Researcher: The target is a DUF2442 domain-containing protein from Hyphomicrobiales.

Target sequence: MTEIVAIQSAEPVIFGVLKIVWSDGFEGVVDLRPLIAKGEMFEFLRAAPARFATVQREPYGHKIFWLDDQGDEIDFGSSSLRQRAERQAGLLHLAS

Starting minibinder: SKEIELLKELLELIAVLPYKEALKYWKKYKKIIFEEAEKNPFEKISQFAFKILGQIENVMYEYPDDDEKRKKELRKILEEVEEEENQ

The predicted pose of the binder on its target:
Amino acid sequence: MTEIVAIQSAEPVIFGVLKIVWSDGFEGVVDLRPLIAKGEMFEFLRAAPARFATVQREPYGHKIFWLDDQGDEIDFGSSSLRQRAERQAGLLHLAS
Amino acid sequence: SKEIELLKELLELIAVLPYKEALKYWKKYKKIIFEEAEKNPFEKISQFAFKILGQIENVMYEYPDDDEKRKKELRKILEEVEEEENQ
């Protein structure tokens, strides 16, 4: 088992929201809607929301990505997603 | 270590730049730093680098329109890296 926490799967739940499973067994729902709503780099997703579901996992699980209109990767790294997932999981505990 | 030097170089630069310029350097450096850390992923310094890269990415995505807040958060991360260097 590697110390690098790798993404094993990333499934779109709804626009802007992913369910992610990491190599250490942690599972989390990550809400990216606040970021996608404001970043210029995410305009291609706002303009065509169906493209969100085309998210790809880099084969070693280091990141997930979409290809924008120029063919460039727009990505989120495993570590940043994990930190966000853990913060959001803490918020869910407080809400319950 | 090379990870610490690269992290400091990146943070010192992007903490004073407007968003679009900062994003350009972030994209370049994150690949370089990640690849360096992956050479010895179980080392404490590599684990630290992975953590810091995640923090920077989250700040860059969270505050694209608020230069003052983004730069403030990046400086906090730089302080953390400087503290690690001194250990």
């Amino acid at each position: 088992m590697t110390e690098i926490v790798a993404i094993q799967s990333a499934e779109p739940v709804i626009f802007g929201v992913l369910k992610i499973v990491w190599s250490d067994g942690f599972e989390g729902v990550v809400d990216l809607r606040p970021l996608i709503a404001k970043g210029e780099m995410f305009e291609f997703l706002r303009a065509a929301p169906a493209r969100f579901a085309t998210v790809q996992r880099e084969p070693y699980g280091h990141k997930i990505f979409w290809l924008d209109d120029q063919g460039d990767e727009i990505d989120f790294g495993s570590s940043s997603l994990r930190q966000r997932a853990e913060r959001q999981a803490g918020l869910l505990h407080l809400a319950s | 270590s090379k990870e610490i030097e690269l992290l400091k170089e990146l943070l010192e630069l992007i903490a004073v730049l407007p968003y679009k310029e900062a994003l350009k350097y972030w994209k370049k450096y994150k690949k370089i730093i990640f690849e360096e850390a992956e050479k010895n992923p179980f080392e404490k310094i590599s684990q630290f680098a992975f953590k810091i890269l995640g923090q920077i990415e989250n700040v860059m995505y969270e505050y694209p329109d608020d230069d003052e807040k983004r730069k403030k958060e990046l400086r906090k991360i730089l302080e953390e890296v400087e503290e690690e260097e001194n250990q």

Modeller: Every structure and outcome here is computed rather than measured, so treat each as a plausible guess.

Researcher: The first step is G54F, in the binder's third helix. What happens?

Modeller: Predicted binding is about the same, so the swap is not kept. Glycine only grazes target S79, S80 and Q83, while phenylalanine reaches I4, H62 and G77 and has a backbone hydrogen bond to S80. The pose shifts, however, and binder F50 and K51 lose backbone hydrogen bonds, so gains and losses may cancel.

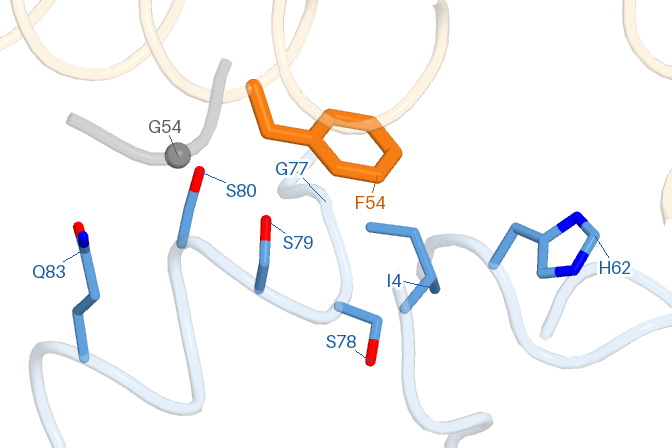
G54F, with the old side chain in gray, the new one in orange and target residues, including I4, H62, G77 and S80, in blue. The close-ups each come from a single predicted structure, whose polar contacts are dashed; the text follows the consensus of the predictions, so the two can differ.

Researcher: What about E62D, farther along that helix?

Modeller: It ranks better and becomes the working design. Aspartate keeps the salt bridge to target R84 and the backbone hydrogen bond to K38, but no longer touches L35. Binder N58 also comes against target R84, so the shorter acid may allow a closer fit around that arginine.

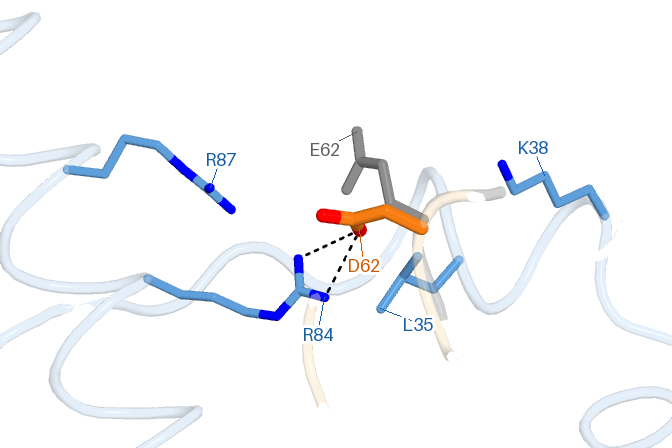
E62D beside target L35, K38, R84 and R87.

Researcher: And adding a hydroxyl with F50Y, also in helix 3?

Modeller: The swap is predicted to be tolerated, without benefit, so F50 stays. Either residue rests against target I4 and has a backbone hydrogen bond to S79. The hydroxyl finds no partner, and binder E38 loses its hydrogen bond to target H62.

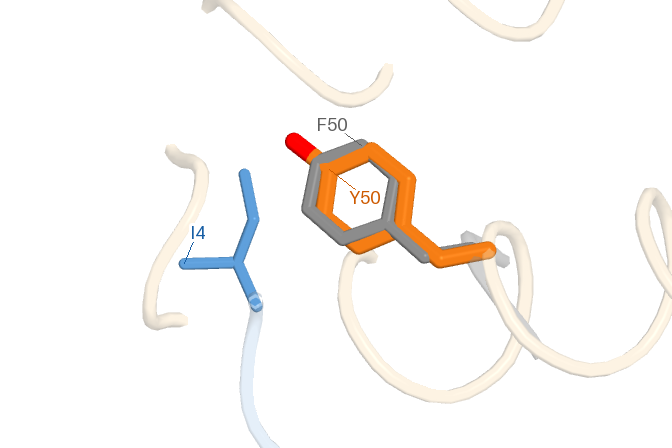
F50Y next to target I4.

Researcher: How does Y61Q fare, near the end of helix 3?

Modeller: It ranks far worse. Tyrosine lies against target L35, M41, F42 and F76 and hydrogen-bonds to the backbone of D75. With glutamine, the binder cannot be placed reliably, probably because a small polar amide covers this hydrophobic patch poorly.

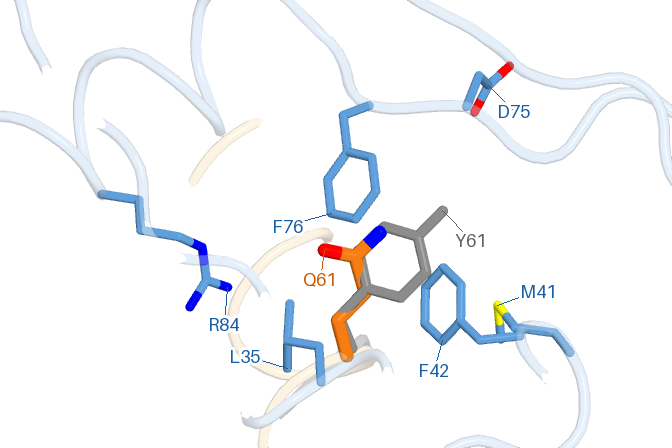
Y61Q with target L35, M41, F42, D75 and F76.

Researcher: What does N58H do, one turn earlier?

Modeller: Predicted binding is weaker. Asparagine hydrogen-bonds to target R84 and the backbone of S80. Histidine bonds to S80 and Q83 and still touches R84, but without the hydrogen bond. Its ring may fit this polar cluster less well than the compact amide.

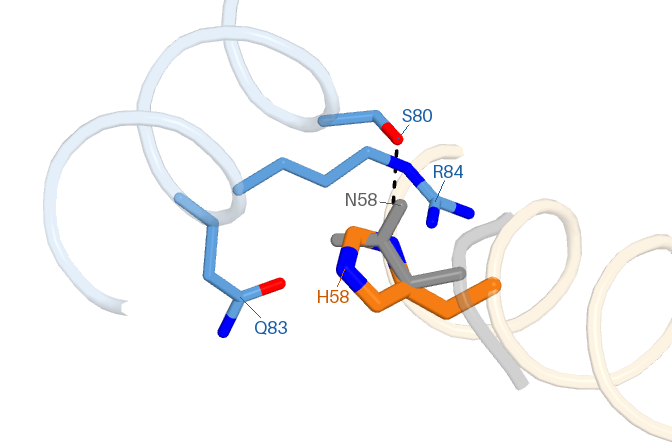
N58H among target S80, Q83 and R84.

Researcher: And K51T, in the same helix?

Modeller: The ranking hardly moves, and lysine stays. Both residues have a backbone hydrogen bond to target Q83, which may be why the side chain matters little here.

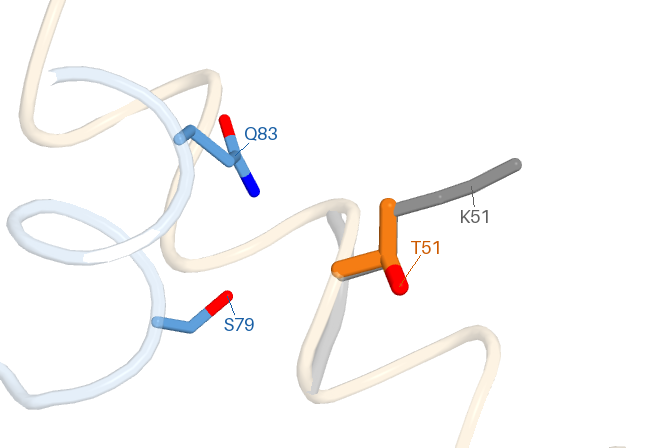
K51T near target S79 and Q83.

Researcher: Suppose E38Q, in helix 2, comes together with G54F?

Modeller: The calculation favors the pair, and both swaps join the working design. Glutamine keeps the hydrogen bond to target H62 and adds one to target E58, which a glutamate would tend to repel. Binder F54 covers target G77, where the lack of a side chain leaves room for a ring, and has a backbone hydrogen bond to S80. G54F alone is neutral in the starting design, but E38Q has no separate test, so the gain could need both.

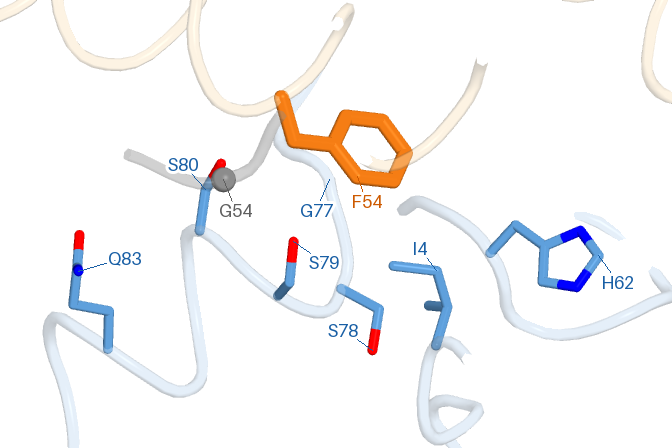
G54F with target I4, H62, G77 and S80.

Researcher: What about Y61M with P64W, in the loop after helix 3?

Modeller: Together they are predicted to be highly damaging, and no dependable pose emerges. Methionine is hydrophobic but lacks the tyrosine's ring and hydroxyl, while bulky tryptophan replaces a proline that only brushes target K38. Y61Q makes the loss of tyrosine a suspect, though this step cannot separate the two swaps.

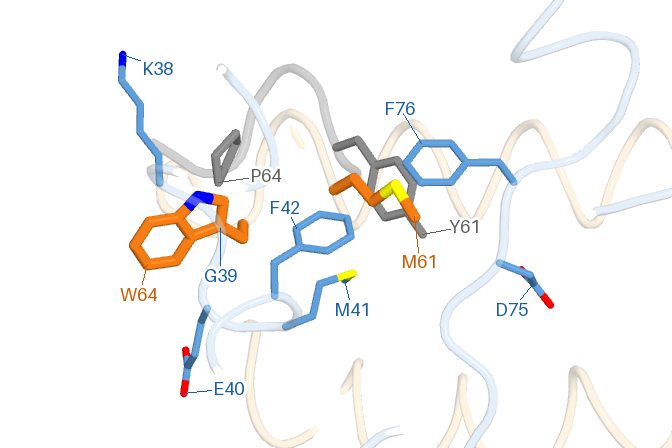
Y61M and P64W with target K38, M41, F42, D75 and F76.

Researcher: N58Q keeps the amide and adds a methylene. How does it rank?

Modeller: Far worse. In the working design, asparagine hydrogen-bonds to target S80, Q83 and R84, whereas the glutamine variant has no trustworthy placement. The extra length plausibly carries the amide past those partners.

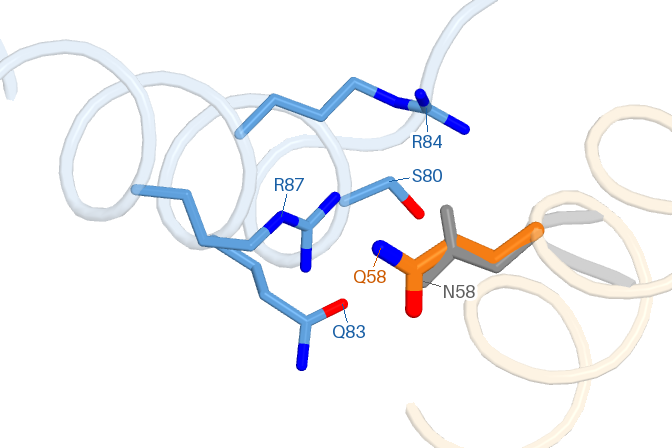
N58Q laid onto the earlier design's pose, with target S80, Q83, R84 and R87.

Researcher: What does F50Y do in the current working design?

Modeller: Predicted binding is stronger, and Y50 is carried forward. The phenylalanine now touches target H62 as well as I4, and tyrosine keeps both contacts while adding a hydrogen bond to H62. The arrival of binder Q38 and F54 seems to have brought a partner within reach, so a neutral swap can deserve another try once its neighbours change.

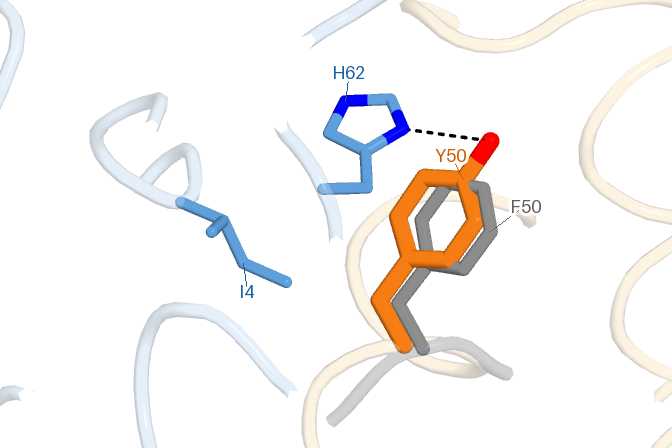
F50Y beside target I4 and H62.

Researcher: And F34I, in helix 2?

Modeller: The calculation strongly disfavors it. Phenylalanine spreads across target E58, H62 and K63, and with isoleucine the binding mode becomes uncertain. A broad ring probably covers the histidine and its neighbours' carbon stems in a way that a short, branched side chain cannot.

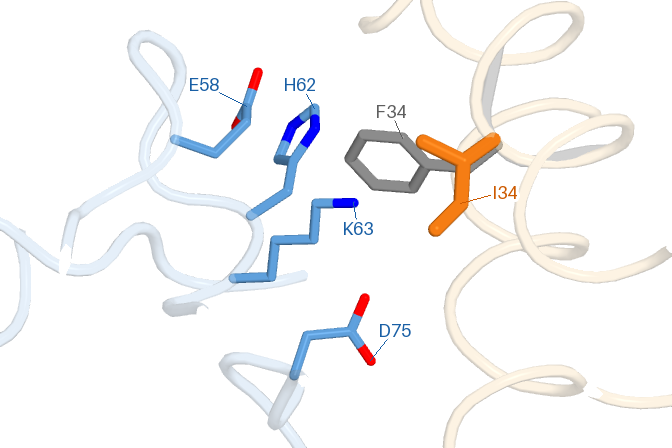
F34I with target E58, H62, K63 and D75.

Researcher: One turn along, what comes of Q38F?

Modeller: Predicted binding is much weaker. The ring contacts target E58 and Y60 but gives up glutamine's hydrogen bonds to E58 and H62. Binder F54 also loses touch with target H62, and binder K20 loses a salt bridge to target E40. Nonpolar contact appears to be a poor substitute for hydrogen bonding here.

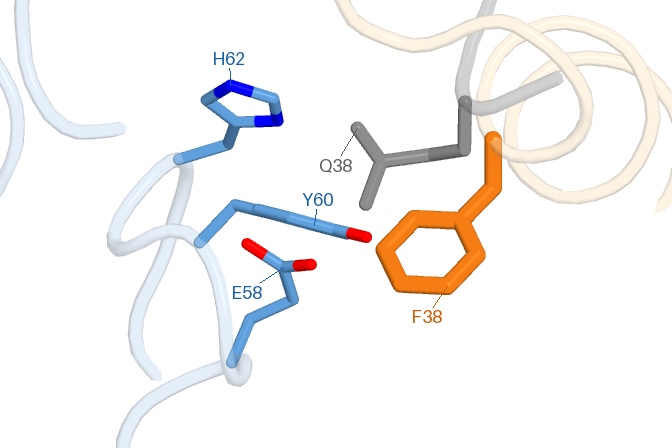
Q38F near target E58, Y60 and H62.

Researcher: How about Q47V, early in helix 3?

Modeller: That ranks far worse. Glutamine lies along target E3 and hydrogen-bonds to the backbone of I4. Valine touches I4, but its side chain cannot make that bond, which likely helps hold the binder against the target's N-terminal stretch.

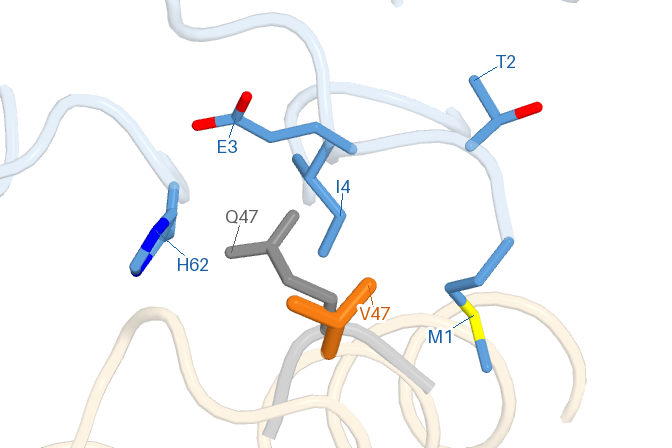
Q47V with target M1, T2, E3, I4 and H62.

Researcher: What happens with Y61L?

Modeller: It is predicted to impair binding severely, leaving no credible pose. Leucine should suit target L35, M41, F42 and F76 chemically, yet it lacks tyrosine's flat face and the hydroxyl that can reach the D75 backbone. Hydrophobicity alone seems insufficient.

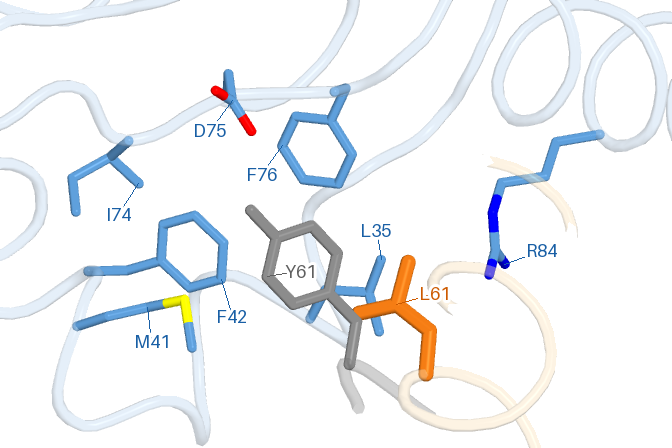
Y61L amid target L35, M41, F42, D75 and F76.

Researcher: And Y50W combined with F54T?

Modeller: The pair is heavily disfavored, and the complex cannot be modelled with confidence. Binder Y50 and F54 both lean on target I4 and H62, with F54 also covering G77. Tryptophan adds bulk and removes the hydroxyl, while threonine removes a ring. Either could be responsible.

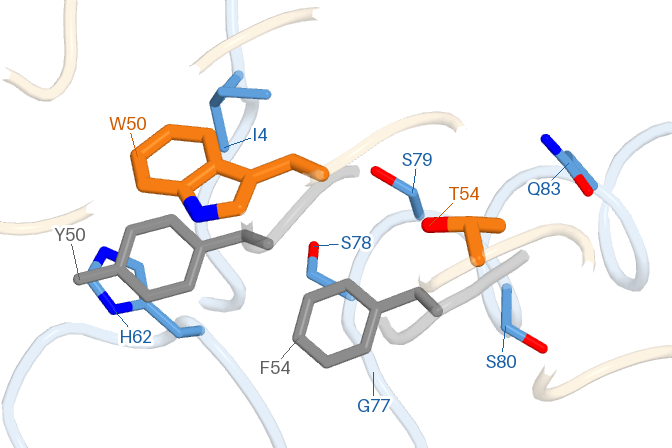
Y50W and F54T with target I4, H62, G77 and S80.

Researcher: What does L13K do, over in helix 1?

Modeller: It is predicted to be advantageous and enters the working design. Neither leucine nor lysine makes lasting contact with the target, and elsewhere binder F54 loses its contact with target I4. The contacts do not explain this gain.

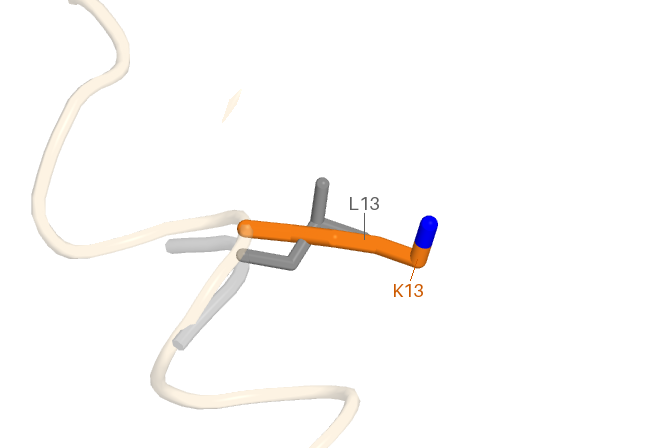
L13K, with no target residue close enough to be drawn.

Researcher: How do Q47S and N58T fare together?

Modeller: They rank worse. Serine loses glutamine's hold on target E3 and I4, and threonine only skims S80, Q83 and R84, where asparagine forms hydrogen bonds. Binder Y50 also loses its bond to target H62. Both replacements are polar but may be too short, and their separate effects are unknown.

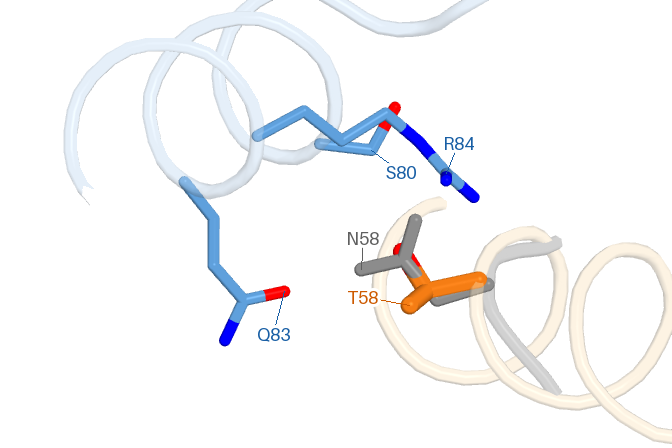
N58T beside target S80, Q83 and R84.

Researcher: What about shortening another helix 3 acid, with E57D?

Modeller: Predicted binding is weaker. Glutamate touches target F76 and hydrogen-bonds to S80 and the backbone of G77, despite sitting near the like-charged D75. Aspartate loses those favorable contacts but stays close to D75, apparently keeping the repulsion without the compensation.

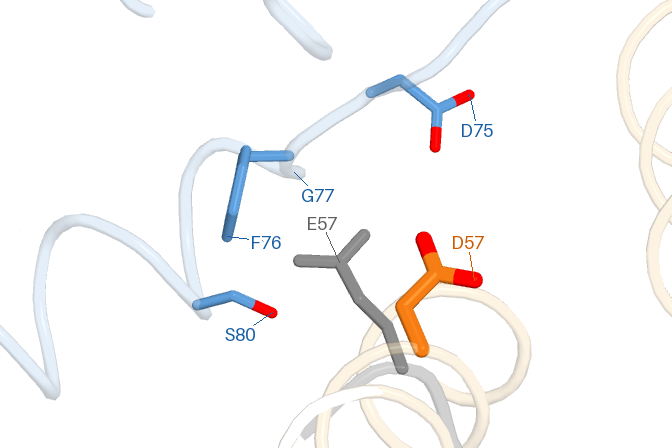
E57D with target D75, F76, G77 and S80.

Researcher: And F34D, back in helix 2?

Modeller: The swap is predicted to be very damaging. Aspartate forms a salt bridge with target K63, but gives up the ring's contacts with E58 and H62 and sits near the negative E73. Binder Q38 also loses its hydrogen bonds. As with isoleucine, the missing aromatic surface is the likely cause.

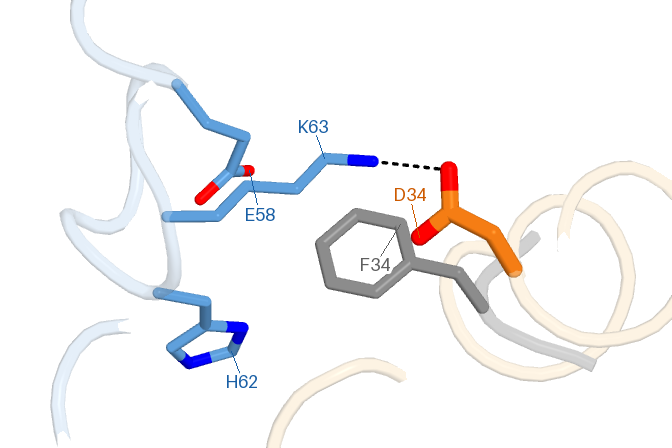
F34D near target E58, H62 and K63.

Researcher: Which design comes out best overall?

Modeller: The one carrying L13K, E38Q, F50Y, G54F and E62D. It ranks far better than the start, and its interface is predicted with confidence.

Final sequence: SKEIELLKELLEKIAVLPYKEALKYWKKYKKIIFEEAQKNPFEKISQFAYKILFQIENVMYDYPDDDEKRKKELRKILEEVEEEENQ

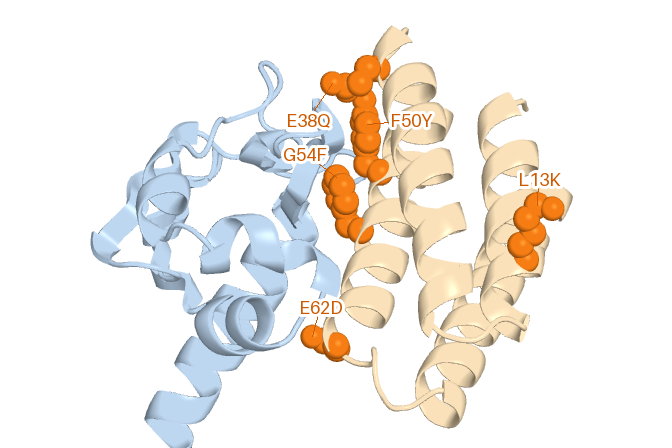
The whole final complex, with the target in pale blue, the binder in pale orange and the side chains that differ from the start as orange spheres.

Researcher: So what does this target want from a binder?

Modeller: The predictions favor aromatic rings in two regions. Binder Y61 covers the hydrophobic patch of target L35, M41, F42 and F76 while bonding to the D75 backbone. Binder F34, Y50 and F54 gather around target H62, with Y50 adding a hydrogen bond.

They also favor polar side chains of a particular reach: binder Q38 for target E58 and H62, Q47 for the target's I4 backbone, E57 for target G77 and S80, N58 for target S80, Q83 and R84, and D62 for a salt bridge with target R84.

They disfavor nonaromatic replacements at binder positions 34 and 61, even hydrophobic ones, and nonpolar replacements for the amides at 38 and 47. Shortening E57 or reshaping N58 is also best avoided, since keeping a functional group seems not to be enough unless it still meets its partners.